Interface edits in a minibinder against an Ornithobacterium rhinotracheale thioredoxin family protein

Target thioredoxin family protein: MVENYLNQSLTWEEYIAHINDVIANGDQSDDKYQYYDLNLKRIERLLKKTTLSPEQEERVKKLDKKVILFAITEGWCGDAAQILPVVEVLANQSPKLDTAFILRDSSDYIEHHLTNGGKSIPIVVGVDAETKEEIFVWGPRPEWAKTLLAEYKAGKMNHDEFVIELQKSYNKDKGNAIINEFLDLLEK

Starting minibinder: IAFIMVWRDSEDDKEDFRSTVEAFAGLARRQGLTAAEALREFLAQFARDQGEPPEEAREIAAEIINP

This is the structural model for those sequences.
């Protein structure tokens, strides 16, 4: 099952090329068009600035299972822009880790990984590279975001306030919680 | 262009603000705006969304959009 979706997947470089293609050639009247540029700038910054702590470096080097971190994503997704470059930096720290990317709207794969019945992204599926079995599912946001989402759903903030607080939290965390969550999953 | 423009005190948020300004500059250029026009539009939208831009935010925007 997952092998069919992996055969359709993009490398990180192909995913970035897709984003650049939309920026250069995409439909500027599409409501989502404007977010590709912003997200690419955020991705580029995070690729340069994301670092693992010495403890995290030790943990990733001890991984002994080959895993593909298979992301369901779209270039317009703000959470994906904050998360996936961190995942890519993590994967680059070990020859045991690879990444693969599939656009949510290019296949039905997201229907196998719904979040409360919705097609929320990014979703990162851990795939055993030898058996091709799905061994974990992460997403769409780090654990700290649950409190913020609950406050938003309770009406304690409006949508714009929620988006602002979410961005502030990503900026403050600098990918640390994301890295730890993936390492926790990978070590099992 | 309808970005949520975040200006806050932390250096991390200011780095994100720079990313937002860079993205705005790129979009404005593709829409055919001059650098001066893009800067005026950016600052006008900031004012609508968050009130009068602080001097530092204005300086960062000018540096990136209309150096």
């Amino acid at each position: 099952m997952v092998e069919n979706y992996l055969n359709q997947s993009l490398t990180w470089e192909e995913y970035i090329a897709h984003i650049n293609d939309v920026i250069a050639n995409g439909d500027q009247s599409d409501d989502k068009y404007q977010y590709y540029d912003l997200n690419l700038k955020r991705i580029e910054r995070l690729l340069k600035k994301t670092t693992l702590s010495p403890e995290q470096e030790e943990r990733v080097k001890k991984l002994d299972k080959k895993v593909i971190l298979f992301a369901i994503t779209e270039g317009w997704c703000g959470d994906a822009a904050q998360i996936l470059p961190v995942v890519e930096v993590l994967a680059n720290q070990s020859p045991k880790l690879d990444t693969a990317f599939i656009l949510r709207d290019s296949s039905d794969y997201i229907e196998h990984h719904l979040t409360n019945g919705g097609k929320s992204i990014p979703i990162v599926v851990g795939v055993d590279a030898e058996t091709k079995e799905e061994i974990f599912v992460w997403g769409p946001r780090p654990e700290w975001a649950k409190t913020l989402l609950a406050e938003y759903k309770a009406g304690k903030m409006n949508h714009d306030e929620f988006v602002i607080e979410l961005q502030k939290s990503y900026n403050k965390d600098k990918g640390n919680a994301i890295i730890n969550e993936f390492l926790d999953l990978l070590e099992k | 262009i309808a970005f949520i423009m975040v200006w806050r005190d932390s250096e991390d948020d200011k780095e994100d603000f720079r990313s937002t300004v860079e993205a705005f500059a790129g979009l404005a250029r593709r829409q055919g705006l001059t650098a001066a026009e893009a800067l005026r539009e950016f600052l006008a939208q900031f004012a609508r969304d968050q009130g009068e831009p602080p001097e530092e935010a204005r300086e960062i925007a000018a540096e990136i959009i209309n150096p």

All structures and binding effects here were predicted by computer, not measured.

1. A2->Y + D16->W + L27->K ranked worse than the starting design. Binder D16 had formed salt bridges with target R42 and R45, L27 had rested against target Y33 and Q34, and A2 had made a backbone hydrogen bond to target Q34. The variant could not be placed reliably. Losing an acid beside two arginines was a plausible cost, though the edits were not separated.

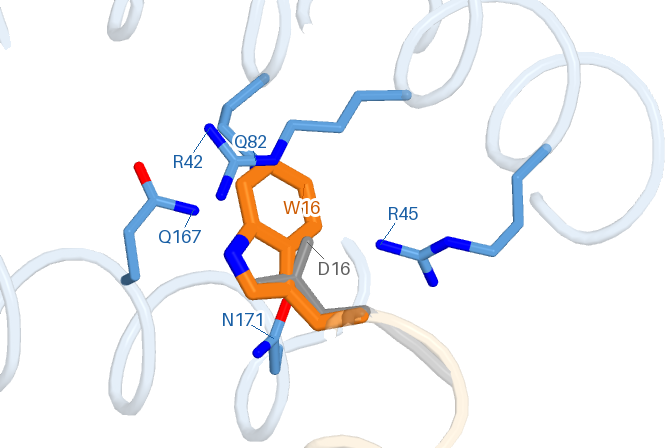
D16->W overlaid on the earlier pose, with the old side chain gray, the new one orange and target R42, R45, Q82, Q167 and N171 blue. In every panel, a dashed line is a polar contact in that particular model; a bond that most other predictions lack is treated as absent in the text.

2. F3->Y + V6->K + Q31->I was predicted to bind more weakly. In the binder's N-terminal loop, F3 had packed against target Q34 and L38, and V6 against target I164, while helix 1 residue Q31 only grazed target Q28. No dependable pose emerged, but a hydroxyl and a charge may have suited those nonpolar loop contacts poorly.

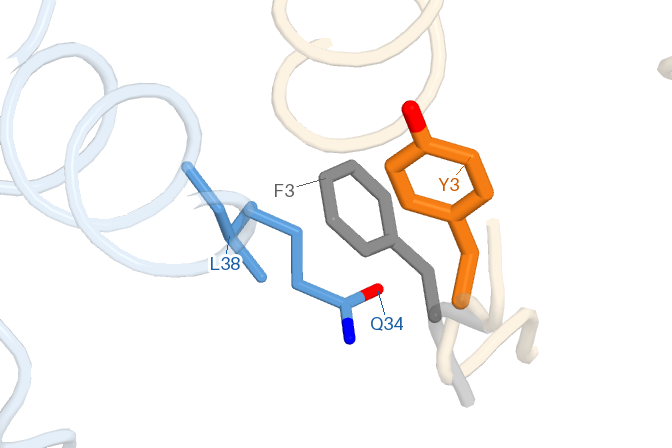
F3->Y on the earlier pose, beside target Q34 and L38.

3. T20->E was predicted to impair binding. The binder's threonine, in helix 1, had only brushed target L38 and R42. An acid near an arginine might look attractive, but the glutamate's placement was uncertain, and the contacts did not explain the result.

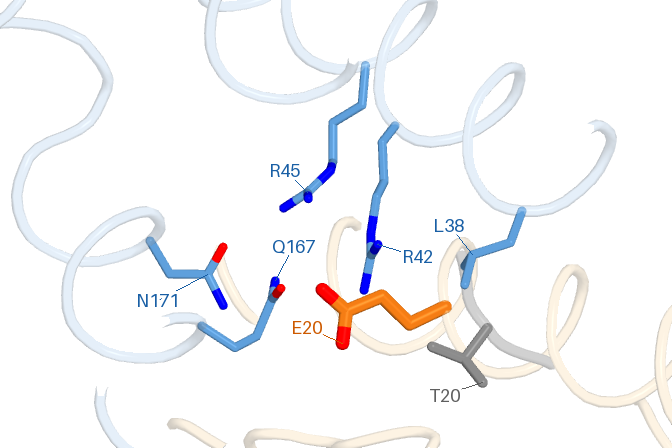
T20->E near target L38, R42 and R45.

4. D16->G ranked worse, leaving the starting design as the running best. Glycine could supply neither the salt bridges to target R42 and R45 nor the side-chain packing against target N171, and it also tends to destabilize helices. Without a trustworthy pose, either explanation remained possible.

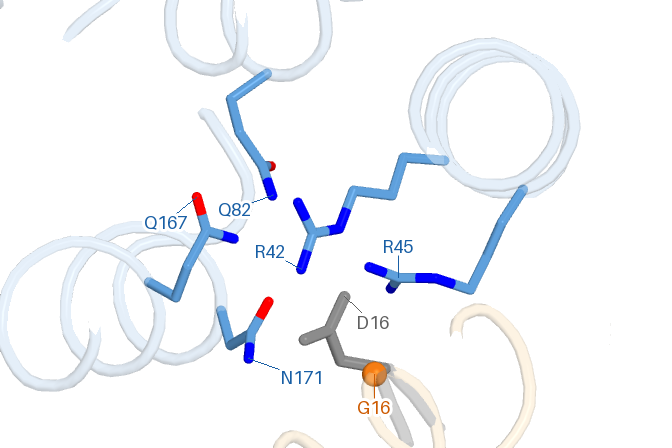
D16->G on the earlier pose, near target R42, R45 and N171.

5. A2->H + I4->R + M5->I was predicted to bind far more tightly and became the running best. Binder R4 kept the isoleucine's packing against target D160, V163 and I164 and added a salt bridge to D160, as arginine's long stem and charged tip allow. Binder H2 retained the backbone hydrogen bond, and I5 just reached target I164. Further along the loop, V6 gained packing against target Q167 and K168, and binder R8 hydrogen-bonded to that lysine's backbone. The salt bridge probably contributed, but the credit belonged to the edits as a set.

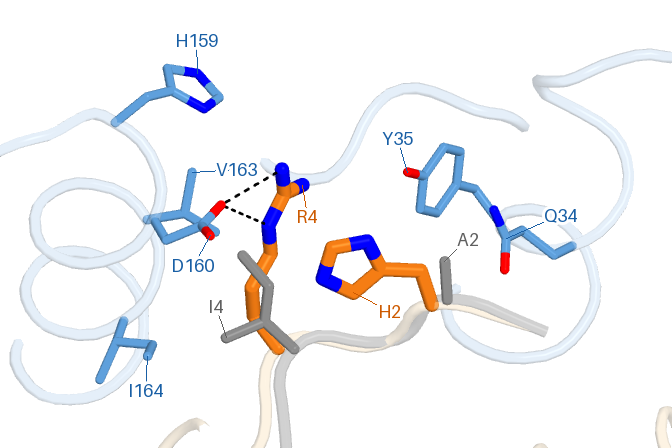
I4->R and A2->H with target Q34, D160, V163 and I164.

6. D49->Q was predicted to be strongly deleterious. Binder D49, in helix 2, had leaned on target I164. The variant had no reliable pose, and that contact alone did not account for so large a drop.

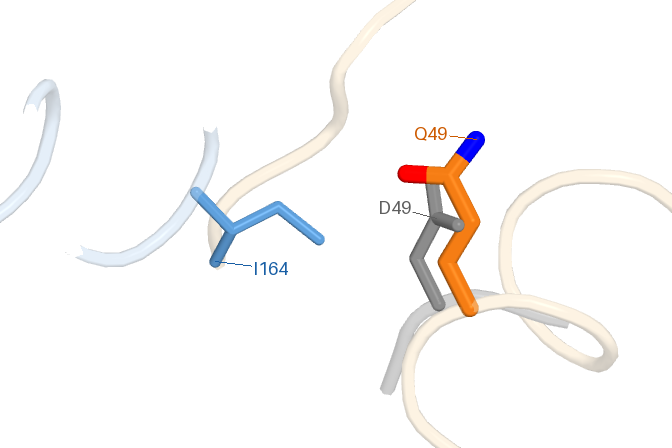
D49->Q on the earlier pose, beside target I164.

7. F3->N ranked far worse. The asparagine still touched target L38 and hydrogen-bonded to target N39, but no longer packed against target Q34. Binder H2 also lost its bond to Q34, and binder V6 and R8 lost their packing and hydrogen bond, respectively, with target K168. The phenyl ring may have helped seat the whole loop.

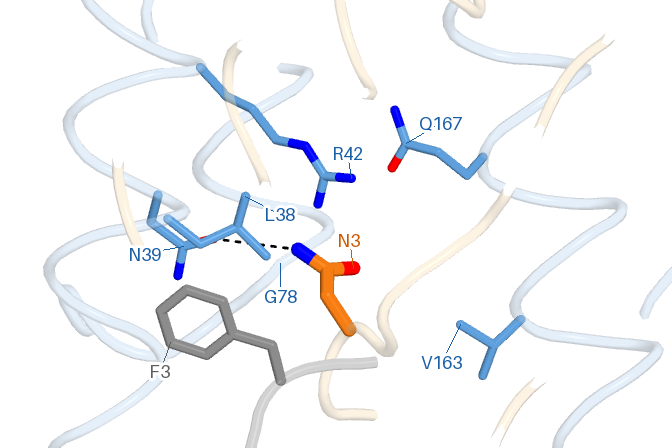
F3->N with the old binder overlaid on the new pose, near target L38 and N39.

8. E15->D + L27->Q was predicted to bind much more weakly. In helix 1, the shorter acid kept its salt bridge to target K49 but lost the one to R45, while binder Q27 still lay against target Y33 and Q34. Binder R4 and D49 both came away from target I164, and binder R8 lost its hydrogen bond. Shorter reach at position 15 or greater polarity at 27 could have been responsible.

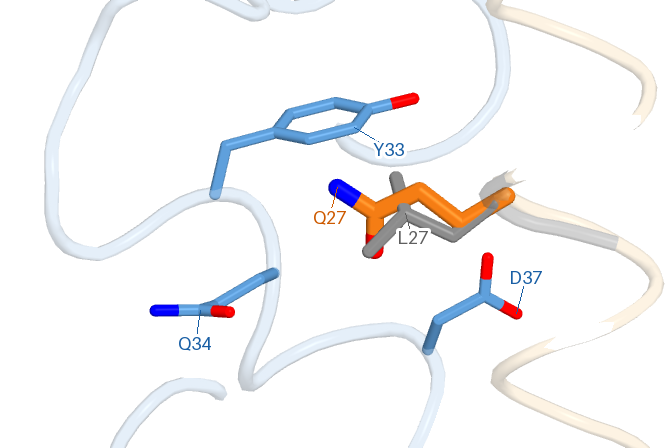
L27->Q beside target Y33, Q34 and D37.

9. R8->S was predicted to improve binding and was carried forward. The binder's arginine had packed against target K168 and bonded to its backbone, but also held a positive charge close to that lysine. Serine made no lasting target contact, suggesting that relief from repulsion outweighed the lost interactions.

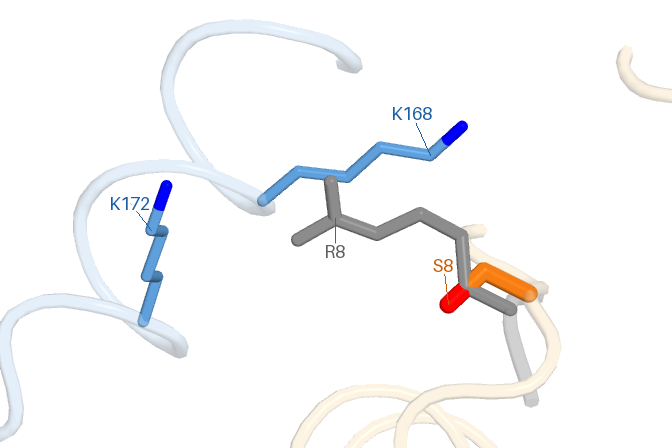
R8->S near target K168 and K172.

10. D16->I + E22->K + D49->N ranked far worse than the new running best. Binder D16 had paired with target R42, E22 had skimmed target K41, and D49 had touched target I164 near the like-charged D160. The pose was unresolved, but removing acids and adding a lysine beside a basic patch may have outweighed any relief near D160.

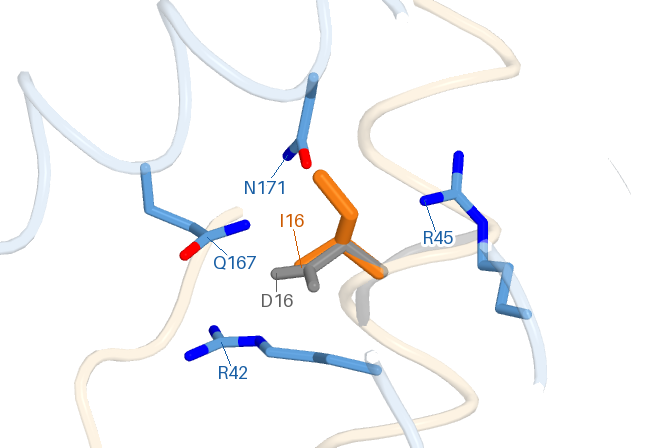
D16->I on the earlier pose, with target R42, R45, Q167 and N171.

11. H2->R + E15->M was predicted to impair binding severely. Binder H2 had made a backbone hydrogen bond to target Q34, and E15 had formed salt bridges with target R45 and K49. Methionine cannot form such bridges, a likely cost, although the paired edits and an uncertain pose left the cause open.

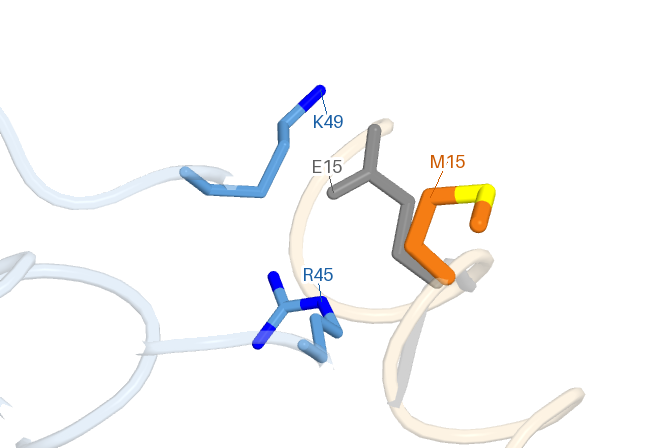
E15->M on the earlier pose, beside target R45 and K49.

12. D12->Q + E15->D also ranked far worse. Binder position 12, in helix 1, traded packing against target N171 and a salt bridge to target K174 for glancing contacts. Binder D15 paired with target K49 and K174 and made a backbone hydrogen bond to N171, while binder R30 lost its bond to target Y33. Both variants carrying D15 gave up target R45, hinting that glutamate's length mattered.

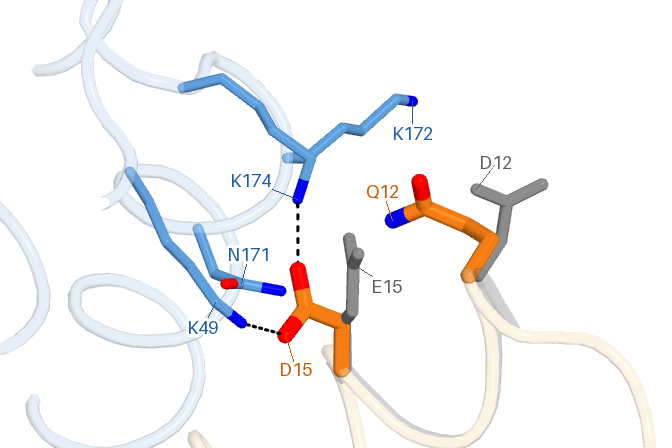
D12->Q and E15->D with the old binder on the new pose, near target K49, N171 and K174.

13. I1->M + D13->T was predicted to weaken binding greatly. Binder I1 had made only marginal contact with target Q34, whereas D13, in helix 1, had hydrogen-bonded to target N171. Disturbing that bond seemed the likelier cause, but there was no dependable model to check.

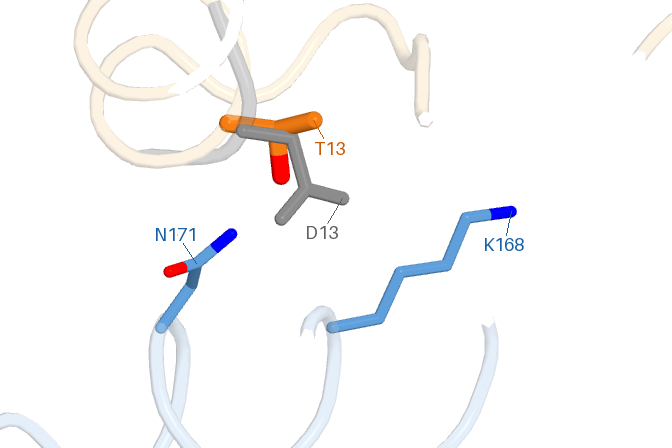
D13->T on the earlier pose, beside target K168 and N171.

14. V6->N + S19->A was predicted to be highly deleterious. The binder adopted a different pose, in which N6 had no stable contact in place of valine's packing against target I164, Q167 and K168. Binder position 19 moved from beside target K41 and R45 to Q167, K168 and N171. Losing a nonpolar loop anchor may have allowed the shift.

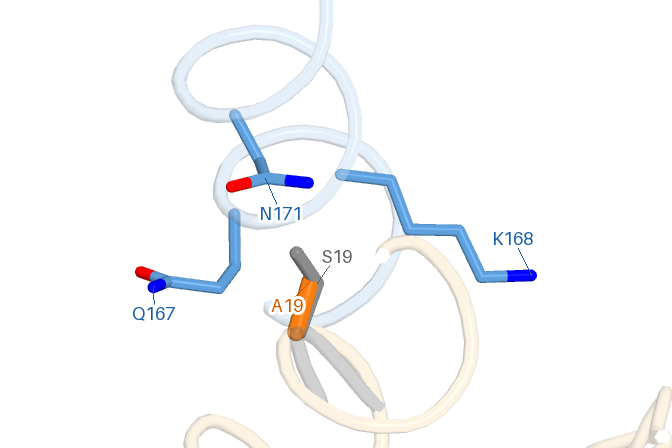
S19->A with the old binder on the new pose, near target Q167, K168 and N171.

15. S19->L + D49->Q ranked better and became the running best. Where serine had scarcely reached, binder L19 packed against target K41, R42 and R45, presumably along their aliphatic stems. Binder Q49 stayed on target I164 without a like charge near D160. New interactions linked binder H2, W7 and D12 to target D160, K168 and R45, respectively. Binder F3 and V6 left target Q34 and I164, and binder R30 lost its salt bridge to target D37. Since D49->Q alone had ranked far worse, leucine plausibly drove the gain, although that earlier variant also lacked R8->S.

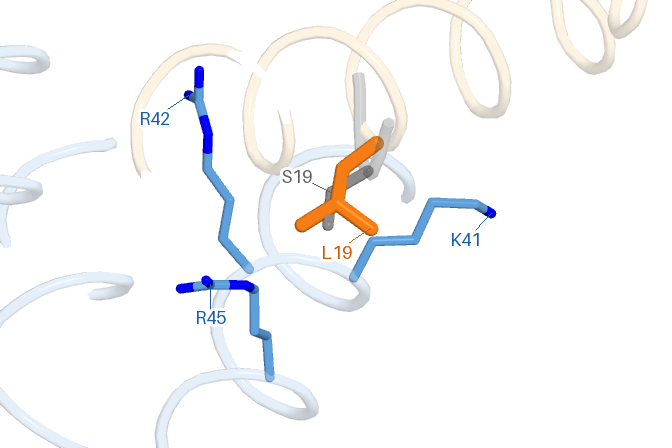
S19->L beside target K41, R42 and R45.

The best design overall carried A2->H + I4->R + M5->I + R8->S + S19->L + D49->Q and ranked far better than the start, with a confidently predicted interface.

Final sequence: IHFRIVWSDSEDDKEDFRLTVEAFAGLARRQGLTAAEALREFLAQFARQQGEPPEEAREIAAEIINP

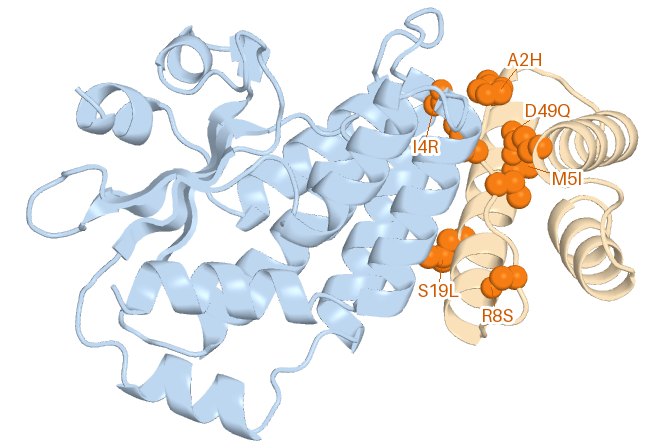
The final complex, with the target pale blue, the binder pale orange and side chains differing from the start as orange spheres.

In the binder's loop, the predictions favored phenylalanine at 3 against target L38, arginine at 4 across target D160, V163 and I164, valine at 6 against target Q167 and K168, and a small neutral residue at 8. In helix 1, they favored acids at 12, 13, 15 and 16 facing target R42, R45, N171 and K174, with leucine at 19 along the basic side chains. Binder A23, L27 and R30 covered the target surface around Y33, Q34 and L38, while glutamine at binder position 49 was favored only in combination.

They disfavored a positive charge beside target K168, and variants that removed or shortened the helix 1 acids or put more polar residues at binder positions 3, 6 and 27, though much of that evidence came from combined edits.